Scientist: The target's only tryptophan lies in the site this antibody Fv covers. The target is a DUF4333 domain-containing protein from Streptomyces, possibly just one domain of it.

Target sequence: MPKSFSSLASWSLAAAAAAALLVGCSSEAKLAKDEVANSVAEKLAAQTGQPKPDVTCPEDLAGKVGTSLRCKLTATDGTSFGVTVKVTSVEGSTIHYDIKVDETAS

Starting design: VH: QVQLVQSGAEVKKPGASVKVSCKASGYNFTFFFMHWVRQAPGQGLEWMGRIIFQSGDTKYAPRLQDRVTMTRDTSTSTVYMELSSLRSEDTAVYYCARAGFVGIDYWGQGTTVTVSS VL: DVVMTQSPLSLPVTLGQPASISCKSSQSLVTDTGKNHLNWFQQRPGQSPRRLIYWASNRDSGVPDRFSGSGSGTDFTLKISRVEAEDVGVYYCMQDRYYPHTFGQGTRLEIK

Co-folded model of the target and the binder:
């Protein structure tokens, strides 16, 4: 039997996103936690063809390569999945980051 | 495209069991739950429970939990609902319904189960 | 169990006129993130239910913009700005904040 359609239609649990950095008084630029959460939700919605999920992030994302952040995706019934956001590059005022959703609920 | 295809109609006697299948296709199952909802003739909708496809974890409506069992087969992308100790009031159309990030968003075609002596 | 109460249960409407359906829950459906776990479904004669609205006010993909949802907490409303013939059917509100999930009794919309 050929591979199941779910196996072939497996959408990546990792996605790339870009957002404009907010630069404060320090030399550190960062992306606000609500912007990170919205960007994660938009990317997941686009990849799955679903409405934007409920995503929350605990803190701002520093605009420094290698910085990572654990956000939470919450399904309607309260089940949650961890989401790792990791900065991959910074180009001018634009931050690029990868998004990876845990495969099992937390 | 999402498809939920349910097994055919069943006629059962009181005291028997019925097992309804729901074959899912056209989406990634990782973040989706399958709910079962029934509708007695001329009546409204009653939530029976749900199963998380990936883990097999279940949650059942309390008034049915002693009689309902939900399972899944990952190799065939199929979810099952079994209702035991059938009574005439279990006569209904049984729906599987997929829930995504924001709740139930797609319904199967329904399976009529008739319980009569 | 959370009791969902719809009114009216029967709603005859003249074609092209507005319709409004009330749904009240016995408990608040808003969560800590501000989302109201209230859904509206349409069931046309002989068909499976179809989602119209999620989170009280968000129209699902492919649902005509004449449908709108509003409300928060315990009181919710589905409105159809101009009823069309294909809108005939039964409308259900459903809460999915609490287990067991529960539906309203349904509102039968008919063209008079």
């Amino acid at each position: 039997m050929p591979k199941s359609f779910s196996s072939l239609a497996s959408w990546s649990l990792a996605a790339a996103a870009a957002a404009a950095l907010l630069v404060g008084c320090s030399s550190e630029a960062k992306l606000a936690k609500d912007e990170v959460a919205n960007s994660v939700a938009e990317k997941l919605a686009a990849q799955t063809g679903q409405p934007k999920p409920d995503v929350t992030c605990p803190e701002d994302l520093a605009g420094k390569v290698g910085t990572s952040l654990r956000c939470k995706l919450t399904a309607t019934d309260g089940t949650s999945f961890g989401v790792t956001v990791k900065v991959t590059s910074v180009e001018g005022s634009t931050i690029h980051y990868d998004i990876k959703v845990d495969e099992t609920a937390s | 495209q999402v498809q939920l295809v349910q097994s055919g109609a069943e006629v059962k006697k009181p005291g028997a069991s019925v097992k309804v299948s729901c074959k899912a296709s056209g989406y990634n199952f990782t973040f989706f739950f399958m709910h079962w909802v029934r509708q007695a003739p001329g009546q409204g909708l009653e939530w029976m429970g749900r199963i998380i496809f990936q883990s097999g974890d279940t949650k059942y409506a309390p008034r049915l939990q002693d009689r309902v069992t939900m399972t899944r087969d990952t190799s065939t992308s199929t979810v099952y609902m079994e209702l035991s100790s059938l009574r005439s009031e279990d006569t209904a159309v049984y729906y599987c319904a997929r829930a995504g990030f924001v709740g139930i968003d797609y319904w199967g075609q329904g399976t009529t189960v008739t319980v009569s002596s | 169990d959370v009791v969902m109460t719809q009114s009216p249960l029967s709603l005859p409407v003249t074609l092209g006129q507005p319709a409004s359906i009330s749904c009240k829950s016995s408990q608040s459906l808003v969560t800590d993130t501000g989302k109201n776990h209230l859904n509206w479904f349409q069931q046309r004669p002989g068909q499976s239910p179809r989602r119209l609205i999620y989170w009280a006010s968000n129209r699902d993909s492919g649902v005509p913009d004449r449908f709108s949802g509003s409300g928060s907490g315990t009181d919710f409303t589905l409105k159809i700005s101009r009823v069309e013939a294909e809108d005939v059917g039964v409308y259900y509100c459903m809460q999915d904040r609490y287990y067991p999930h529960t539906f309203g009794q349904g509102t039968r919309l008919e063209i008079k």

Colleague: Every structure and effect on binding here is a computed estimate, not a measurement. H: and L: mark the binder's heavy and light chains, and target residues have no prefix. Numbering runs sequentially along each chain.

Scientist: The first round pairs F to L at position H:33 with R to M at position H:50. Does that hurt binding?

Colleague: Yes, it is predicted to hurt. H:F33, in CDR-H1, rests against D77 and T79, while H:R50, in CDR-H2, forms a salt bridge with D77. Leucine only grazes D77, and methionine touches it without balancing its charge. Either loss could matter, and the starting design stays.

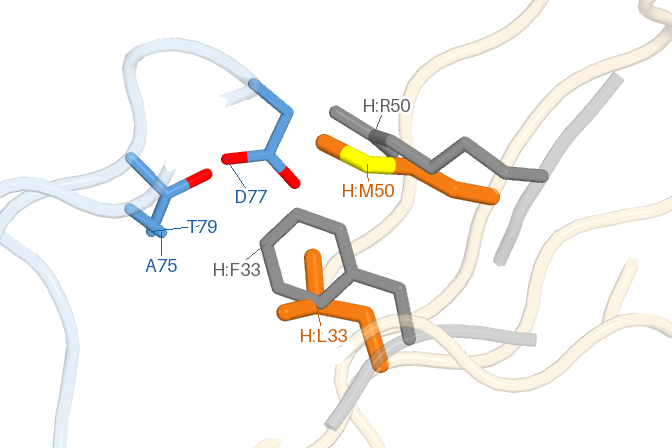
F to L at H:33 and R to M at H:50 near A75, D77 and T79, with old side chains gray, new ones orange and target residues blue. Here and below, any dashes link polar atoms that lie close in one sampled model; only those that persist from model to model count as bonds in the text.

Scientist: Quick sanity check on G to I at position H:26: gain, loss, or wash?

Colleague: A predicted wash, so it is not kept. Neither residue at this CDR-H1 position makes lasting contact with the target. The pose shifts, and H:N28 gains a hydrogen bond to the T48 backbone while H:F101 loses its backbone bond to T76.

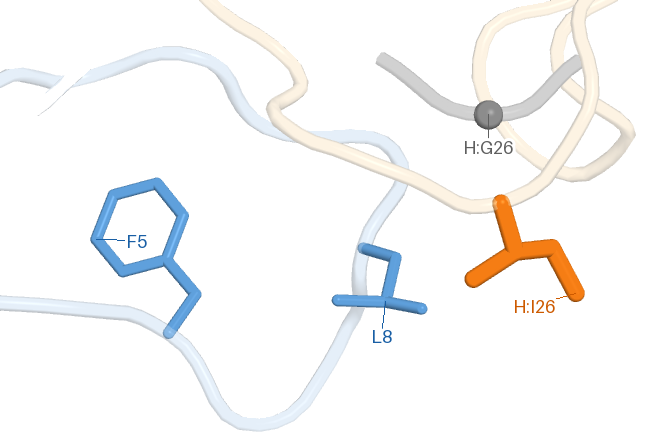
G to I at H:26, with target F5 and L8.

Scientist: What is your best estimate for F to N at position H:101: does it strengthen, weaken or preserve binding?

Colleague: Weakens it greatly, by this estimate. H:F101, in CDR-H3, nestles among helix residues L44 and T48, loop residues Q50 and P53, and strand residue L73. Its backbone hydrogen-bonds to Q50 and T76. With asparagine, the binder cannot be placed reliably. A small polar amide probably cannot fill this largely hydrophobic pocket.

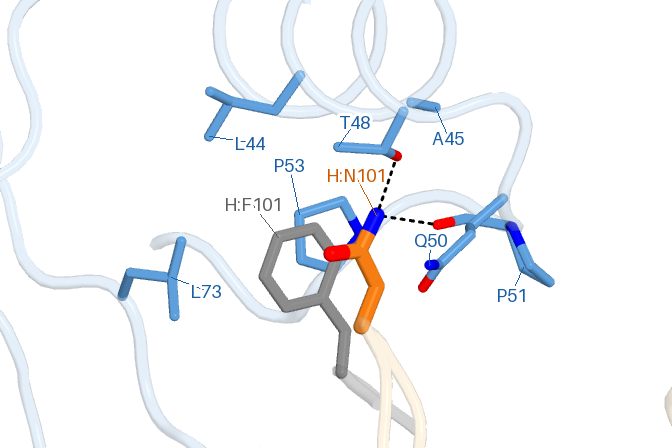
F to N at H:101, among target L44, T48, Q50, P53 and L73.

Scientist: Do F to V at position H:33 and Q to N at position H:54 render the binder less effective?

Colleague: No, about equally effective as modelled, and neither is kept. Valine gives up the ring's contacts with D77 and T79, while H:N54, in CDR-H2, hydrogen-bonds to the backbone of E103, a residue glutamine hardly reaches. The pose shifts and CDR-H3 loses backbone bonds to T76. Gains and losses may offset each other.

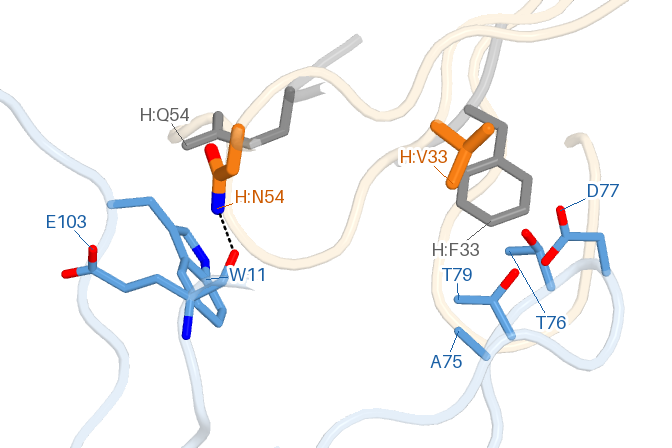
F to V at H:33 and Q to N at H:54, with target W11, D77, T79 and E103.

Scientist: Is F to Y at position H:31, together with Y to F at position L:54, deleterious?

Colleague: No, the pair is predicted to be neutral and is set aside. H:F31, in CDR-H1, lies against W11, L13, F81 and V101. Tyrosine trades W11 for S12 and hydrogen-bonds to the L13 and V101 backbones. Framework position L:54 still meets P51, which suggests its hydroxyl is dispensable.

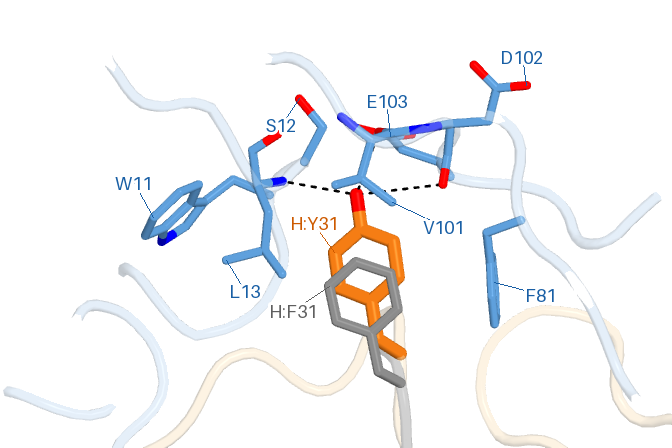
F to Y at H:31, beside target W11, S12, L13, F81 and V101.

Scientist: Does F to N at position H:29 hurt binding?

Colleague: No, predicted binding is essentially unchanged, and phenylalanine stays. Neither side chain holds a steady contact. In the shifted pose, its CDR-H1 neighbours exchange partners: H:F31 leaves F81 and V101, while H:N28 reaches T48 and H:F32 reaches L73.

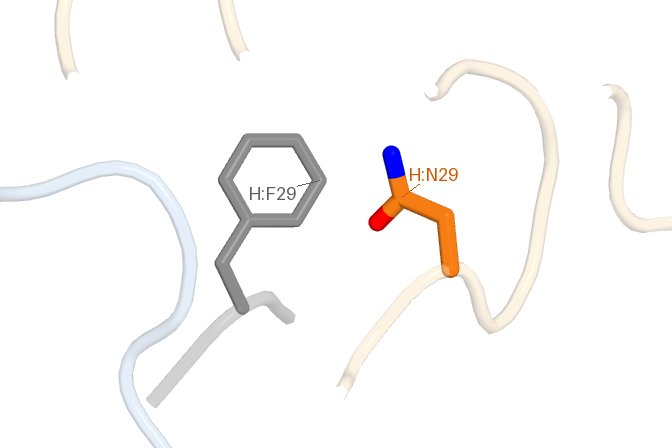
F to N at H:29, with the old binder laid onto the new pose and no target residue close enough to draw.

Scientist: G to Q at position H:100: gain, loss, or wash?

Colleague: A predicted loss. This CDR-H3 glycine only brushes Q50. Glutamine presses against it, but the pose moves and neighbouring H:F101 loses its backbone bonds to Q50 and T76. The added side chain may unseat the loop.

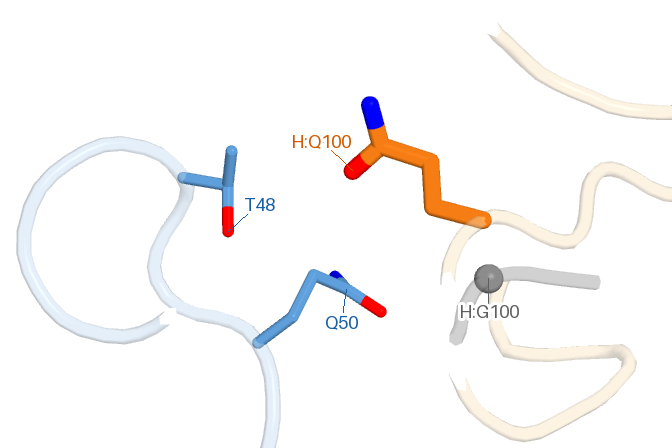
G to Q at H:100, near target T48 and Q50.

Scientist: Would you estimate that F to Q at position H:33 plus F to I at position H:101 strengthens, weakens or preserves binding?

Colleague: Weakens it severely, by this estimate. No trustworthy pose emerges, so there are no new contacts to read. Both rings go together, but the earlier asparagine result makes H:101 the likelier cause. A branched aliphatic side chain may be a poor substitute for a flat ring there.

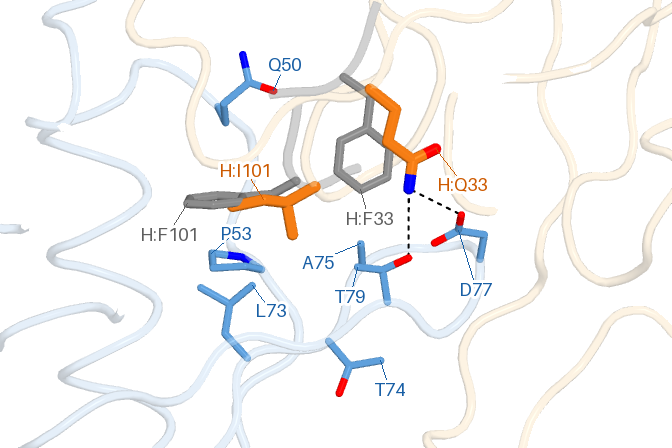
F to Q at H:33 and F to I at H:101, with target Q50, P53, L73, D77 and T79.

Scientist: Does D to M at position L:96 render the binder less effective?

Colleague: No, more effective in the prediction, making this the best design so far. Both residues at this CDR-L3 position touch T76. With methionine, L:H101 also meets D77 and H:F33 reaches F81. Removing a negative charge near the acidic D77 plausibly helps.

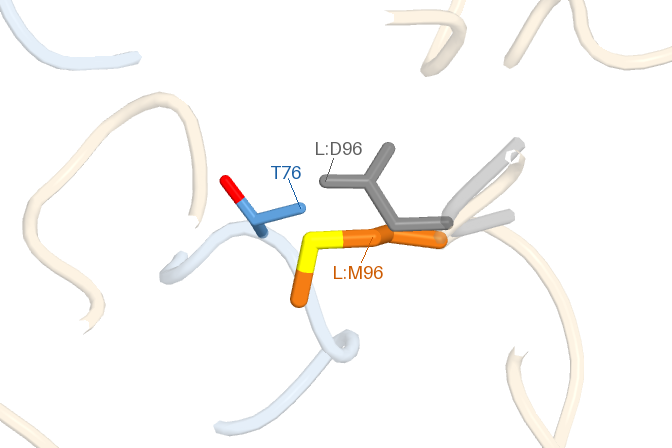
D to M at L:96, beside target T76.

Scientist: On that design, is F to V at position H:31 deleterious?

Colleague: No, it is computed as neutral and is not kept. Here the ring contacts W11, T48 and V101, whereas valine merely skims W11. Neighbours may compensate, since H:T30 bonds to the W11 and S12 backbones and H:F53 settles against W11.

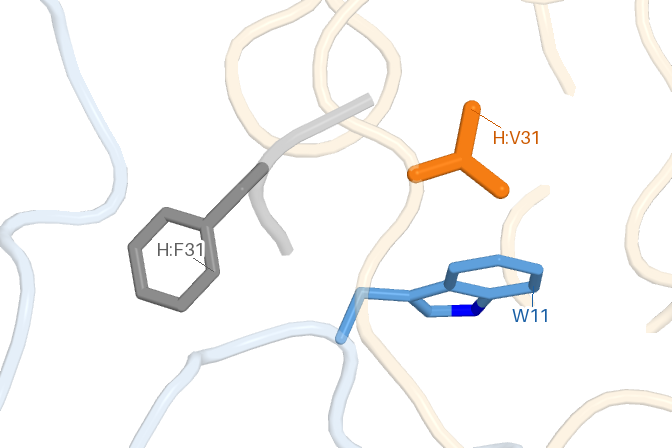
F to V at H:31 near target W11, with the old binder laid onto the new pose.

Scientist: Does Y to R at position L:99 hurt binding?

Colleague: No, it is predicted to help, and it joins L:M96 in the best design so far. The CDR-L3 tyrosine touches and hydrogen-bonds to D77, while arginine bonds to that residue's backbone. H:R50 also gains a bond to T79, and H:F31 reaches L73. Positive charge probably suits this acidic loop, although L:R99 forms no salt bridge here.

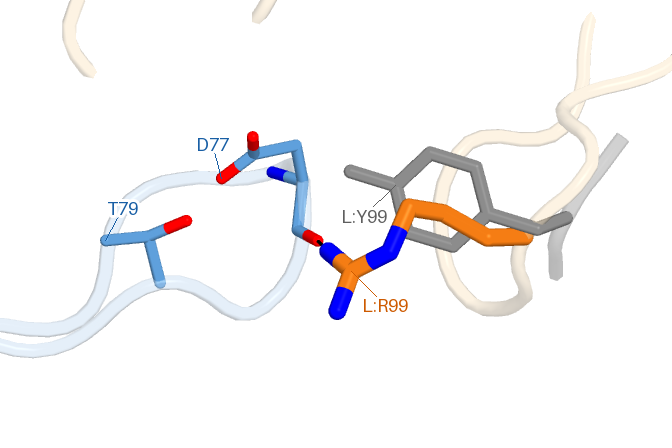
Y to R at L:99, near target D77 and T79.

Scientist: Quick check on Y to L at position L:54: gain, loss, or wash?

Colleague: A large predicted loss. Leucine still touches P51, but the heavy chain loses contacts elsewhere: H:F101 with L44, H:F31 with L73 and H:F33 with A75. Since phenylalanine is tolerated in the earlier pair, I infer that a flat ring against the proline helps position the binder.

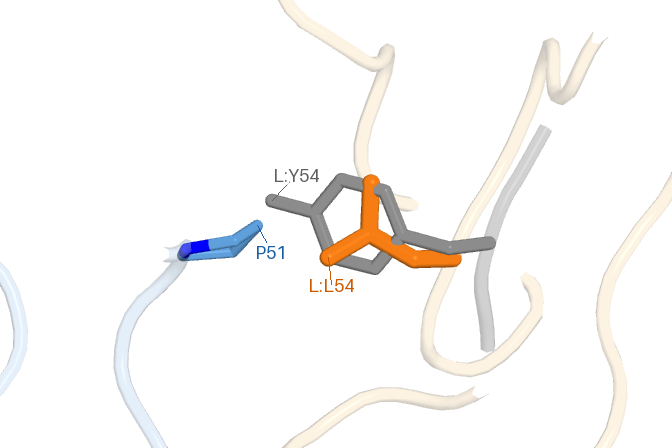
Y to L at L:54, beside target P51.

Scientist: Your best estimate for F to T at position H:53: stronger, weaker or preserved binding?

Colleague: Stronger, by this estimate, so it enters the best design so far. Neither residue at this CDR-H2 position steadily touches the target. H:Q54 gains contact with E103, while H:F31 loses L73 and V101. These contacts do not explain the gain.

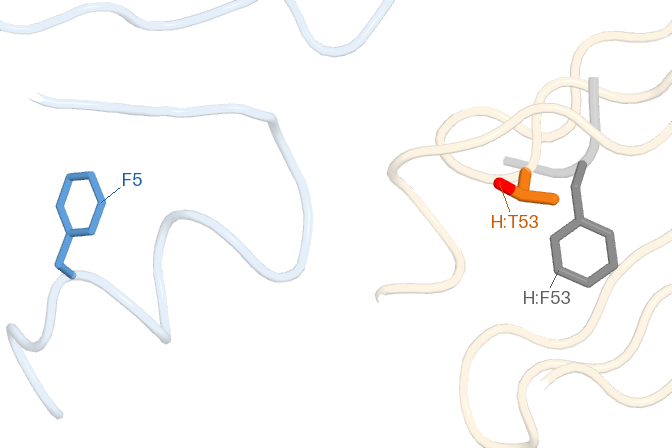
F to T at H:53, with target F5.

Scientist: This round combines F to Y at position H:32 with T to F at position H:53. Is the binder less effective?

Colleague: No, it is predicted to be more effective, and both carry forward. H:Y32 keeps the contact with Q50, and H:53 still has no steady partner. The pose shifts: H:F29 meets F5, H:F31 gains L44 and a backbone bond to Q50, and H:F33 leaves D77. With H:F53 restored, only H:Y32 separates this from the lower-ranked design of the L:R99 round. That points to the tyrosine, perhaps through how CDR-H1 sits.

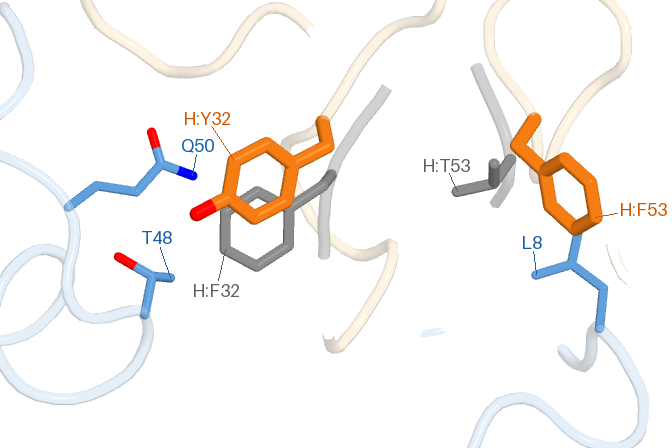
F to Y at H:32 and T to F at H:53, with target L8, T48 and Q50.

Scientist: Is G to E at position H:103 deleterious?

Colleague: Yes, strongly so in the prediction. Both residues at this CDR-H3 position scarcely reach T76. Although L:R99 gains a salt bridge with D77, H:H35 loses its bond to D77, and H:F31 loses L44 and its bond to Q50. Extra bulk or negative charge beside the acidic loop may be responsible.

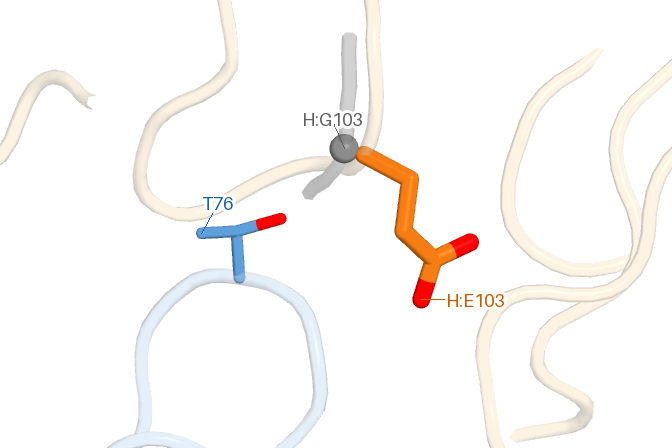
G to E at H:103, near target T76.

Scientist: Do Q to Y at position H:54 and G to T at position H:100 hurt binding?

Colleague: Yes, modelled binding suffers. Tyrosine adds contact with target E103, and threonine leans on Q50 and P51. But the pose shifts, taking H:F29 off F5 and H:F31 off L44 and L73. This round cannot separate the two, though the earlier glutamine result casts suspicion on replacing H:G100.

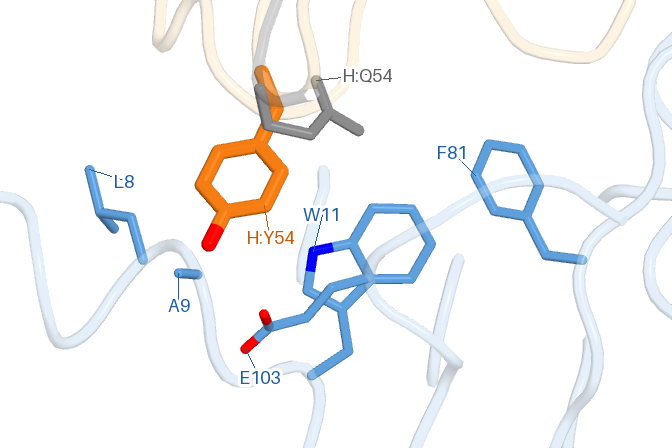
Q to Y at H:54, with target L8, A9, W11, F81 and E103.

Scientist: And F to N at position H:33: gain, loss, or wash?

Colleague: A computed wash, so phenylalanine stays. The ring now lies on A75, T79 and F81, whereas asparagine hydrogen-bonds to D77 and T79. Polar bonds apparently can stand in for packing. This tolerance hints that losing H:R50 is the costlier change in the first round, though the surrounding design differs.

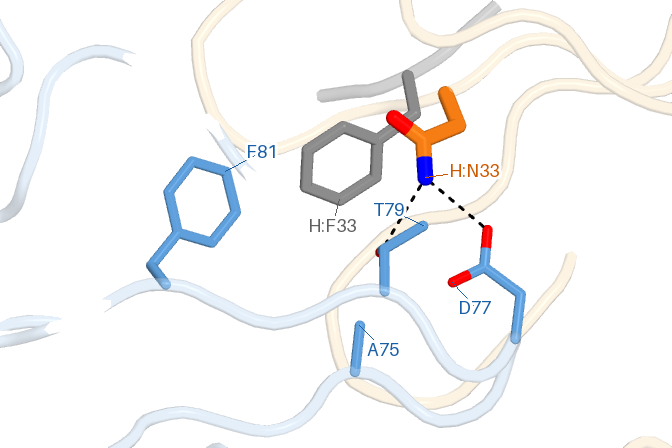
F to N at H:33, beside target A75, D77, T79 and F81.

Scientist: Would you expect F to L at position H:31 to strengthen, weaken or preserve binding?

Colleague: Preserve it, by this estimate, and it is not kept. The ring spans W11, L44, T48, L73, F81 and V101. Leucine retains L73, F81 and the backbone bond to Q50, and adds L13. A smaller hydrophobic side chain seems sufficient.

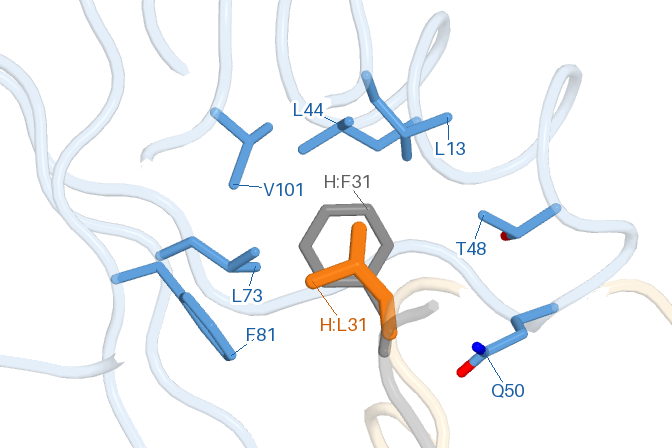
F to L at H:31, among target L13, L44, Q50, L73 and F81.

Scientist: Which design is best overall?

Colleague: The one carrying F to Y at position H:32, D to M at position L:96 and Y to R at position L:99. It is predicted to bind far better than the start, with a confidently modelled interface.

Final design: VH: QVQLVQSGAEVKKPGASVKVSCKASGYNFTFYFMHWVRQAPGQGLEWMGRIIFQSGDTKYAPRLQDRVTMTRDTSTSTVYMELSSLRSEDTAVYYCARAGFVGIDYWGQGTTVTVSS VL: DVVMTQSPLSLPVTLGQPASISCKSSQSLVTDTGKNHLNWFQQRPGQSPRRLIYWASNRDSGVPDRFSGSGSGTDFTLKISRVEAEDVGVYYCMQMRYRPHTFGQGTRLEIK

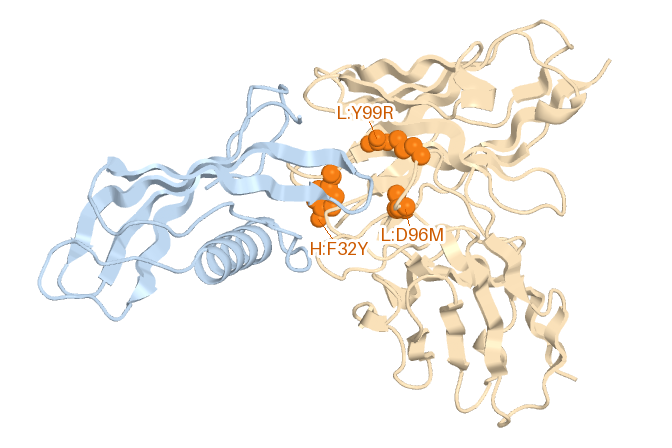
The whole final complex, with the target pale blue, the binder pale orange and side chains that differ from the start as orange spheres.

Scientist: So what does this target want from a binder?

Colleague: The predictions favor phenylalanine at H:101, in the pocket lined by L44, T48, P53 and L73, with glycines at H:100 and H:103. They also favor an aromatic ring at L:54 against P51 and tyrosine at H:32 against Q50. Around T76, D77 and T79, they prefer uncharged methionine at L:96, arginine at L:99 and probably arginine at H:50.

H:31 and H:33 are more forgiving than their contacts suggest. The first accepts tyrosine, valine or leucine, and the second accepts a hydrogen-bonding asparagine. The predictions argue against removing the ring at H:101 or L:54, crowding the CDR-H3 glycine positions, or placing acidic side chains near the D77 loop.